Mutating a minibinder against Sphingomonas chorismate mutase

The target was chorismate mutase from Sphingomonas.

Target sequence: MLHAPLSGQVDPDLVQSIEDFLPVAAMIRAQSDLLARMPAGQARAAAREQVQSAMDDLRMRADRHGLTDRQFLVLLYREMTARRTTEPAEVASLSVVSSELASAYIRESEARRILTRAQTDYLAARAAREAAERREAQVAR

Starting binder sequence: SKSSAKSEASKREVEELIKSLLSKKMSFSDGFELISLYVDFLENSGDEEKQERIKKKIERLVKRVER

The two are predicted to dock like this:
């Protein structure tokens, strides 16, 4: 059975990609809200650094799915506002993903790492072949 | 009903601001903050004073992004 194992870098469904990151986005939003209520000090500074680190991680994950910052922001806008206009469901404000959702993220993350490694190996092998071709061309002159 | 119509008009105004800004070049962090502020705005649909404060935060972000 064939899947699209090497197409993860070109995501044909940007909505599906953003759903992979919604729990992380919700956590960043909740932490930022708490930050706004904290008095200035070491605890607030540490929390701000954690939020920034999570933000950078979210951006890098989007980039690995082949999403530009603008594409990702547009999809985030759609998904986060859609959830607010449907129902104030228990899910909408969760800062901790469910066990089932966490398992799905783990499986997808593992698949993405495999894909990235395969792409890296392919590029390395291609470069090695091209270098060998140049050496052969030099000898055959 | 008038209160409802006024609230809906304010929501549309903020929504158009958001869409306009997302069509412009901005940093990811600024864009994420903008979206978060709009979600806060929606969450406070029954509190005009809080919505107005959030709308002002959005306006300040717009000016910062435009330099």
């Amino acid at each position: 059975m064939l899947h699209a194992p090497l197409s993860g870098q070109v995501d044909p469904d940007l909505v599906q990609s953003i759903e992979d990151f919604l729990p992380v986005a919700a956590m960043i939003r909740a932490q930022s809200d708490l930050l706004a209520r904290m008095p200035a000090g070491q605890a607030r500074a540490a929390a701000r650094e954690q939020v920034q680190s999570a933000m950078d991680d979210l951006r890098m994950r989007a980039d690995r799915h082949g999403l530009t910052d603008r594409q990702f922001l547009v999809l985030l806008y759609r998904e986060m506002t859609a959830r607010r206009t449907t129902e104030p469901a228990e899910v909408a404000s969760l800062s901790v993903v469910s066990s089932e959702l966490a398992s799905a993220y783990i499986r997808e993350s593992e698949a993405r790492r495999i894909l990235t490694r395969a792409q890296t190996d392919y590029l390395a092998a291609r470069a090695a072949r091209e270098a060998a071709e140049r050496r052969e061309a030099q000898v055959a002159r | 009903s008038k209160s409802s119509a006024k609230s809906e008009a304010s929501k549309r105004e903020v929504e158009e601001l958001i869409k306009s800004l997302l069509s412009k070049k901005m940093s990811f962090s600024d864009g994420f903050e903008l979206i978060s502020l709009y979600v806060d705005f929606l969450e406070n649909s029954g509190d005009e004073e809080k919505q107005e404060r959030i709308k002002k935060k959005i306006e300040r972000l717009v000016k910062r992004v435009e330099r």

All the structures and binding effects here were computed rather than measured, and the predictions could be mistaken.

The first design put Leu22→Met and Phe28→Glu into the starting binder, which served as the template. What they did to predicted binding was reduce it sharply. The binder's Leu22 had rested against target Tyr77, with its backbone hydrogen-bonded to Arg70, while Phe28 had sat among target Met55, Leu58, Arg59, Asp69, Phe72 and Leu73. The variant could not be placed reliably, so it had no new contacts to read. A carboxylate in that largely greasy pocket, near Asp69, seemed the likelier problem, though the pair was not separated.

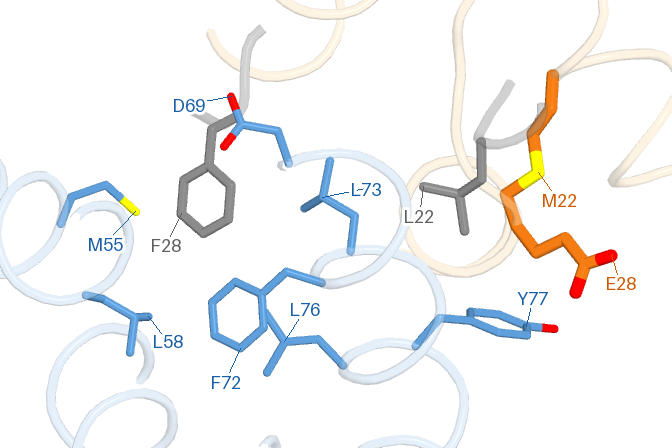
Phe28→Glu and Leu22→Met laid onto the template's pose near target Met55, Phe72, Leu73 and Tyr77, with old side chains in gray, new ones in orange and target residues in blue. Dashes in these pictures mark polar contacts in a single prediction; some don't hold up in repeat predictions, and the text doesn't count them.

Next came Glu15→Lys with Ser36→Asp. The predicted binding verdict was much worse, and the template stayed. Glu15, on the binder's first helix, had hydrogen-bonded to target Tyr77, and Ser36, on the second, had touched target Arg29. Lysine cannot accept a hydrogen bond as glutamate does. Aspartate beside an arginine sounded reasonable, but it also crowded more negative charge near the binder's Asp40. With no dependable model of the complex, either could have been responsible.

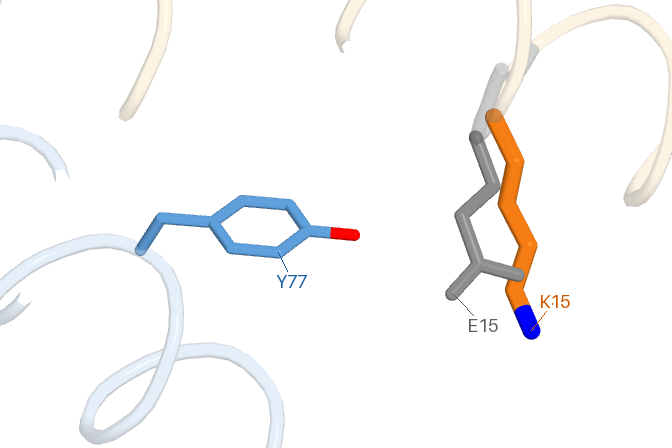
Glu15→Lys laid onto the template's pose beside target Tyr77.

Leu22→Tyr and Val39→Gln, checked together in silico, looked like a major downgrade, and no trustworthy binding mode emerged. The binder's Val39 had nestled against target Met80 and the long side chains of Arg29 and Arg84. Glutamine put a flexible polar group in place of that compact hydrophobic one, while tyrosine asked for more room than Leu22 had needed beside target Tyr77. Both were plausible costs.

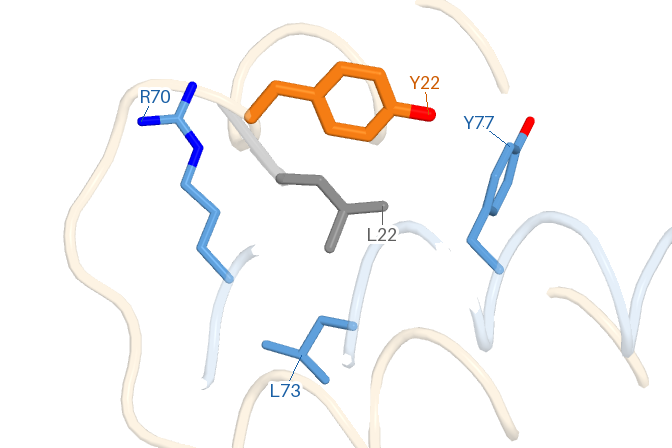
Leu22→Tyr laid onto the template's pose near target Arg70, Leu73 and Tyr77.

As for Phe28→Asn with Asp40→Arg, the binder was predicted to end up binding far worse, again without a settled position on the target. Asparagine was probably too small and polar to fill the pocket around target Met55 and Phe72. The binder's Asp40 had formed a salt bridge with target Arg29, so arginine there would have traded attraction for repulsion.

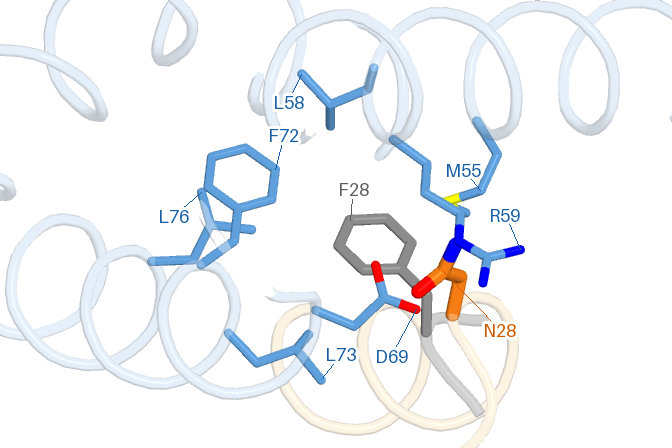
Phe28→Asn laid onto the template's pose among target Met55, Leu58, Arg59, Asp69, Phe72, Leu73 and Leu76.

With Ile35→Tyr alone, the binder's modelled engagement with the target faded badly. Ile35 had projected from the second helix onto target Leu73, Tyr77 and Met80. The tyrosine variant gave no reliable complex, but this time the loss belonged to a single mutation. The natural inference was that the site depended on isoleucine's particular shape, which a long, flat ring could not reproduce.

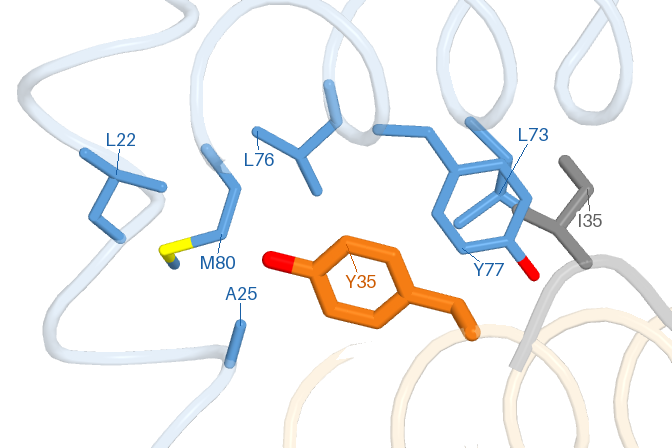
Ile35→Tyr among target Leu22, Ala25, Leu73, Leu76, Tyr77 and Met80.

The following design combined Ile35→Leu and Val39→Ile. The expected effect on affinity was strongly detrimental, and the binder's placement became uncertain. Both original residues had touched target Met80, and both replacements were conservative: leucine moves isoleucine's branch point, and isoleucine adds one carbon to valine. Keeping the pair hydrophobic was evidently not enough, which suggested a tight steric fit at one or both positions.

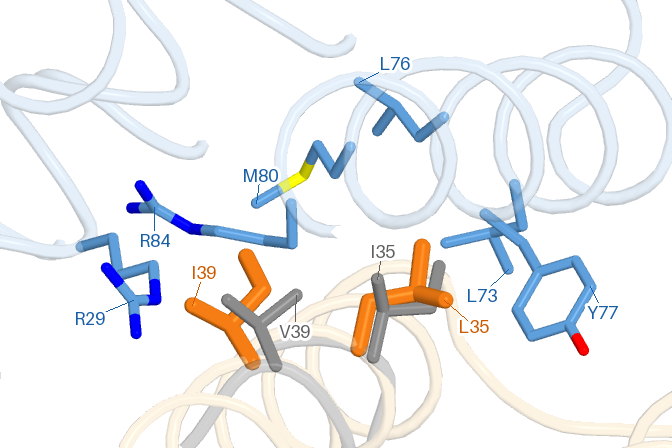
Ile35→Leu and Val39→Ile laid onto the template's pose near target Arg29, Leu73, Tyr77, Met80 and Arg84.

What Phe32→Met did to predicted binding was cut it severely. The binder's Phe32 had lain in a hydrophobic hollow formed by target Ala25, Ile28, Met55 and Leu76, and the methionine variant found no convincing pose. Methionine is also hydrophobic, so the likely loss was the broad, rigid surface of the ring. The starting binder remained the template.

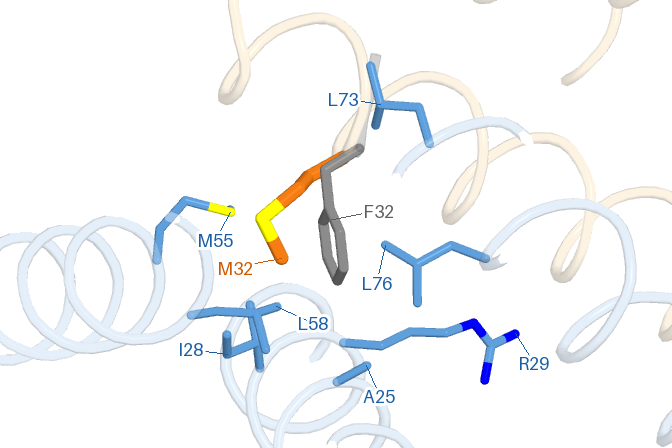
Phe32→Met laid onto the template's pose among target Ala25, Ile28, Arg29, Met55, Leu58, Leu73 and Leu76.

For Ser45→Arg, the predicted binding verdict was an improvement, and this design became the template. Ser45, in the loop after the binder's second helix, had made no lasting contact with the target. Arginine reached across and hydrogen-bonded to the backbone of target Arg84. Loops often leave backbone carbonyls exposed, and a long hydrogen-bond donor probably took advantage of that without disturbing the hydrophobic contacts.

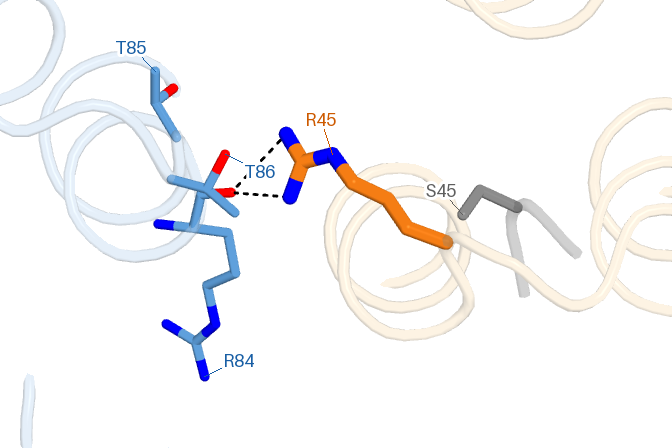
Ser45→Arg beside target Arg84, Thr85 and Thr86.

Leu22→Trp with Phe32→Lys, checked in silico on the new template, looked like a steep downgrade and yielded no credible complex. Lysine would have carried a charge into the hydrophobic hollow that held the binder's Phe32, right beside the target's positive Arg29. Tryptophan added considerable bulk where Leu22 had met target Tyr77. Given the Phe32→Met result, losing the ring could have been enough, so little could be concluded about the tryptophan.

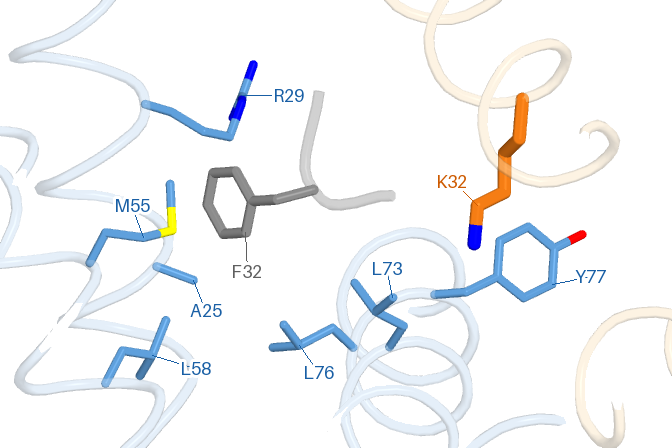
Phe32→Lys laid onto the template's pose near target Ala25, Arg29, Met55, Leu73 and Leu76.

As for Phe32→Tyr by itself, the binder ended up with far weaker predicted binding and no well-defined pose. The ring was kept and only a hydroxyl was added. Presumably the hollow lined by target Ala25, Ile28, Met55 and Leu76 had neither room nor a hydrogen-bond partner for it. Together with the methionine result, this pointed to a site closely matched to phenylalanine.

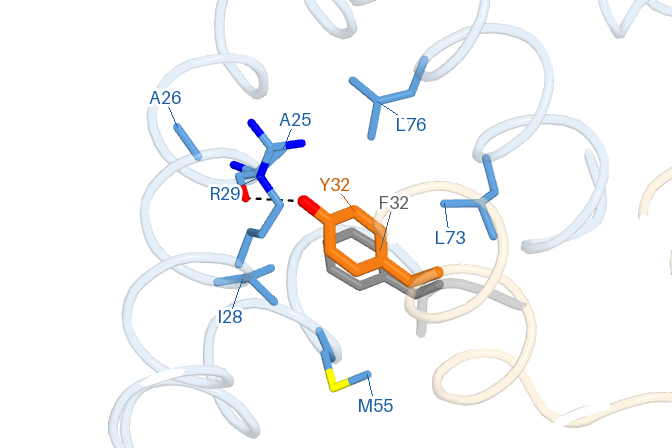
Phe32→Tyr among target Ala25, Ala26, Ile28, Arg29, Met55, Leu73 and Leu76.

With Glu16→Gly and Tyr38→Ile, predicted engagement with the target intensified, and both were carried into the template. Binder position 16 had no stable target contact before or after. Tyr38 had lain against target Tyr77 and Thr81, whereas Ile38 touched Tyr77 and Leu94, and the binder shifted. Its Glu15 gained a salt bridge to target Arg78, Lys19 met Val74, and Leu22 met Leu73. In exchange, binder Ser23 lost its backbone hydrogen bond to target Arg70, Ile35 left Met80, and Val39 left Arg84. The smaller residue at 38 may have let the helices settle differently, but a contribution from the glycine could not be excluded.

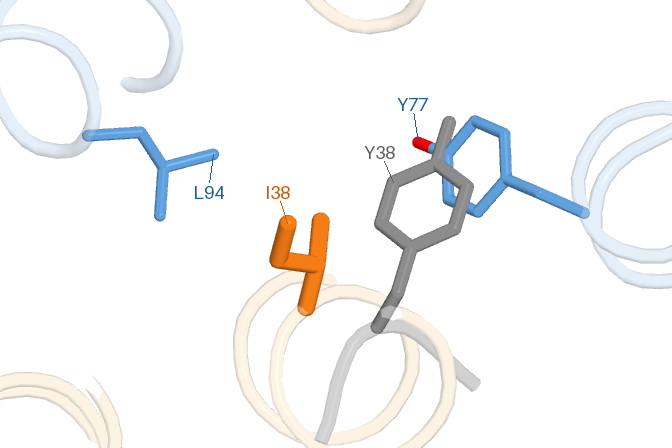
Tyr38→Ile beside target Tyr77 and Leu94, with the old binder laid onto the new pose.

Ser4→Glu and Lys11→Tyr came next, and their computed effect on affinity was heavily detrimental. Binder position 4 stayed clear of the target. Lys11 had hydrogen-bonded to the backbone of target Thr81, Ala82 and Arg84, much as a lysine can cap the end of a helix. Tyrosine instead hydrogen-bonded to target Glu90 and leaned on Leu94. The pose moved, and despite some new contacts from the second helix, binder Val14, Glu15 and Lys19 lost their respective holds on target Tyr77, Arg78 and Val74. That suggested the lysine had helped keep the first helix in position.

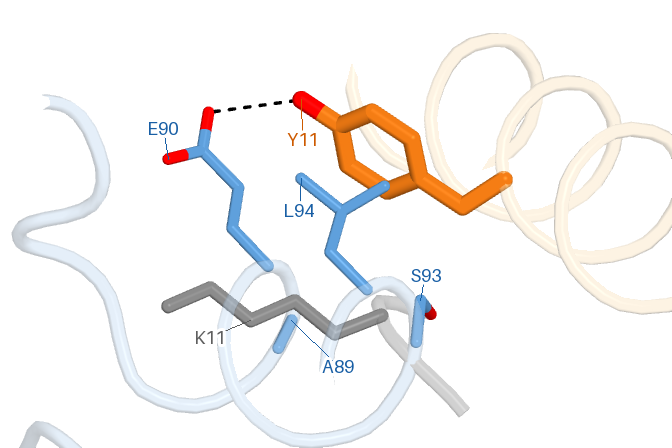
Lys11→Tyr near target Ala89, Glu90, Ser93 and Leu94, with the old binder laid onto the new pose.

What Ser7→Tyr and Ser36→Trp did to modelled binding was reduce it greatly. The binder's Ser7 had hydrogen-bonded to the backbone of target Thr86, and tyrosine bonded to Glu90 instead. Trp36 spread over target Ala25, Ala26, Arg29 and Met80, where serine had touched only Arg29. But the binder shifted, and although its first helix picked up other contacts, it lost the same ones to target Tyr77, Arg78 and Val74 as in the previous design. The extra surface apparently did not make up for the displacement.

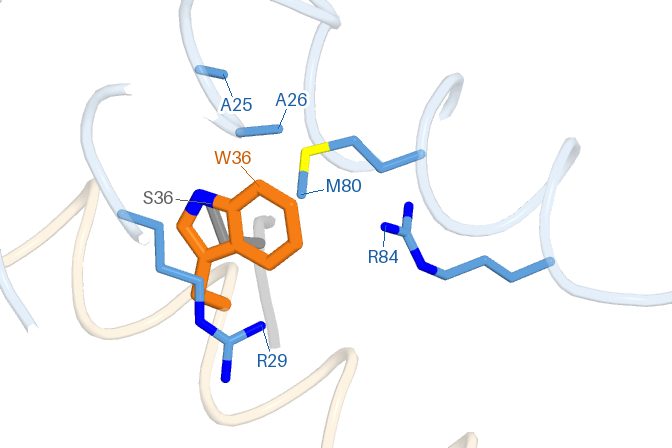
Ser36→Trp near target Ala25, Ala26, Arg29, Met80 and Arg84.

For Glu15→Asp with Gln51→Asp, the predicted binding verdict was far worse. The binder's Glu15 had stretched along target Tyr77 to its salt bridge with Arg78. Asp15 only hydrogen-bonded to Tyr77, and the binder adopted a different pose. Gln51, on the third helix, had just grazed target Glu90, and Asp51 made no consistent contact. Position 15 seemed to need glutamate's reach as well as its charge, though repulsion between Asp51 and target Glu90 was another possibility.

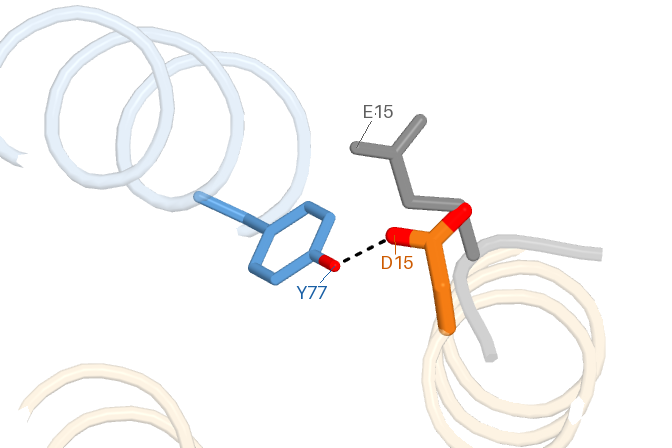
Glu15→Asp beside target Tyr77, with the old binder laid onto the new pose.

Checked in silico, Leu17→Glu looked like a serious downgrade, and the binder could no longer be positioned with confidence. Leu17 had made a simple hydrophobic contact with target Leu94. Glutamate would have pressed a charge against that leucine, and might also have loosened the binder's own helical bundle.

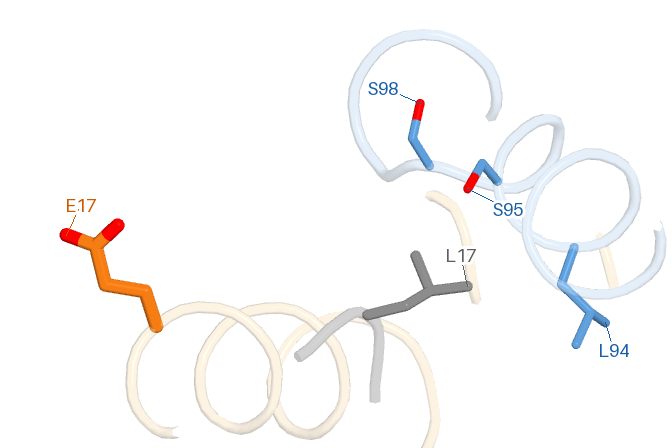
Leu17→Glu laid onto the template's pose near target Leu94, Ser95 and Ser98.

As for Lys19→Glu with Glu59→Lys, the binder was predicted to bind better, and the template took on both. Lys19 had touched target Val74 and made a backbone hydrogen bond to Arg70, while Glu19 lay against Arg70. Binder position 59 touched target Val97 with either side chain. Replacing a positive charge with a negative one beside Arg70 made electrostatic sense, but no salt bridge appeared there, and the contacts did not establish which mutation helped.

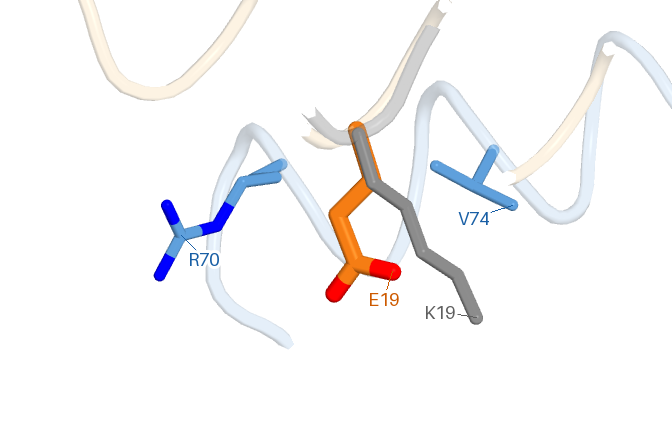
Lys19→Glu near target Arg70 and Val74.

With Leu21→Ile and Glu66→Lys, predicted engagement with the target faded, so neither was kept. The binder's Leu21 had only brushed target Leu101, whereas Ile21 contacted Val96 and Val97. Position 66 remained away from the interface, and binder Lys55 lost its packing against target Ser93. The contacts offered no clear explanation, though isoleucine's branching may have subtly altered how the binder's helices fitted together.

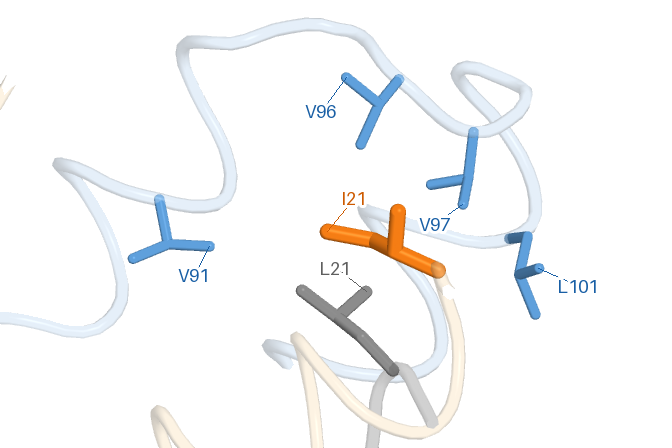
Leu21→Ile near target Val91, Val96, Val97 and Leu101.

For Glu13→Ile with Phe32→Leu, the expected effect on affinity was detrimental, and the template was unchanged. Binder position 13 touched target Val91 either way. Leu32 still reached target Ile28, Met55 and Leu73, but lost the ring's contacts with Ala25, Arg29, Leu58 and Leu76. Binder Arg45 gained packing against target Glu90, while Lys11 lost its bond to Ala82, Glu15 left Val74, and Val39 left Arg29. An underfilled hollow was the likely cause. The decline was milder than for earlier Phe32 replacements, but the template and the accompanying mutation differed.

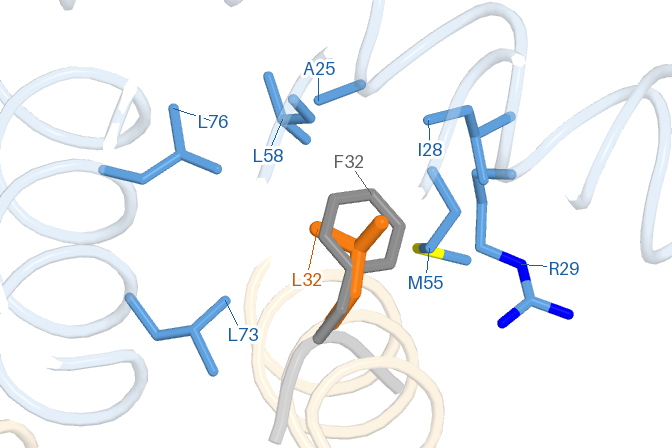
Phe32→Leu among target Ala25, Ile28, Arg29, Met55, Leu58, Leu73 and Leu76.

The best design overall carried Glu16→Gly, Lys19→Glu, Tyr38→Ile, Ser45→Arg and Glu59→Lys. It was predicted to bind far better than the starting binder, with a confidently modelled interface.

Final binder sequence: SKSSAKSEASKREVEGLIESLLSKKMSFSDGFELISLIVDFLENRGDEEKQERIKKKIKRLVKRVER

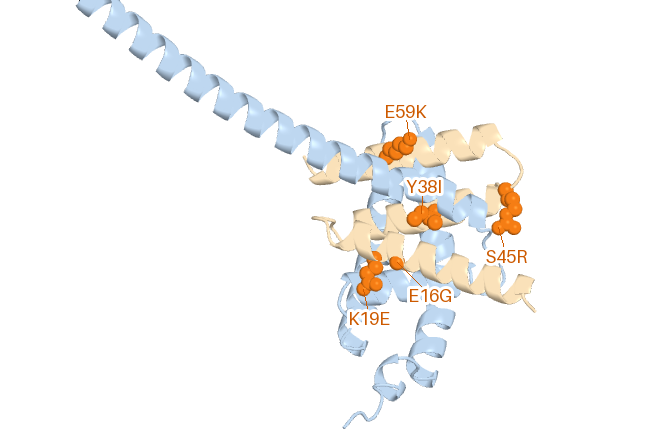
The final complex, with the target in pale blue, the binder in pale orange and the side chains that differ from the start as orange spheres.

The predictions favored a closely fitted hydrophobic center. Binder Phe28 filled the pocket by target Met55 and Phe72, Phe32 the hollow by Ile28 and Leu76, and Ile35 and Val39 covered the surface around Tyr77 and Met80, with Leu17 against Leu94 and Leu22 against Leu73. Single mutations supported Phe32, Ile35 and Leu17 directly, while the evidence for the others, and for a compact isoleucine at 38, came from pairs.

Around that center, the models favored acidic binder residues facing the target's arginines: Glu15 at Arg78, Glu19 by Arg70, and Asp40 and Glu43 at Arg29. They also favored hydrogen-bond donors for the target backbone from Thr81 to Thr86, supplied by binder Ser7, Lys11 and Arg45, the last of which ended up bonded to target Thr85 and salt-bridged to Glu90. What they argued against was charge in the hydrophobic patches, even conservative reshaping of the central side chains, and bulky aromatics at the edges that gained contacts while the first helix slipped out of place.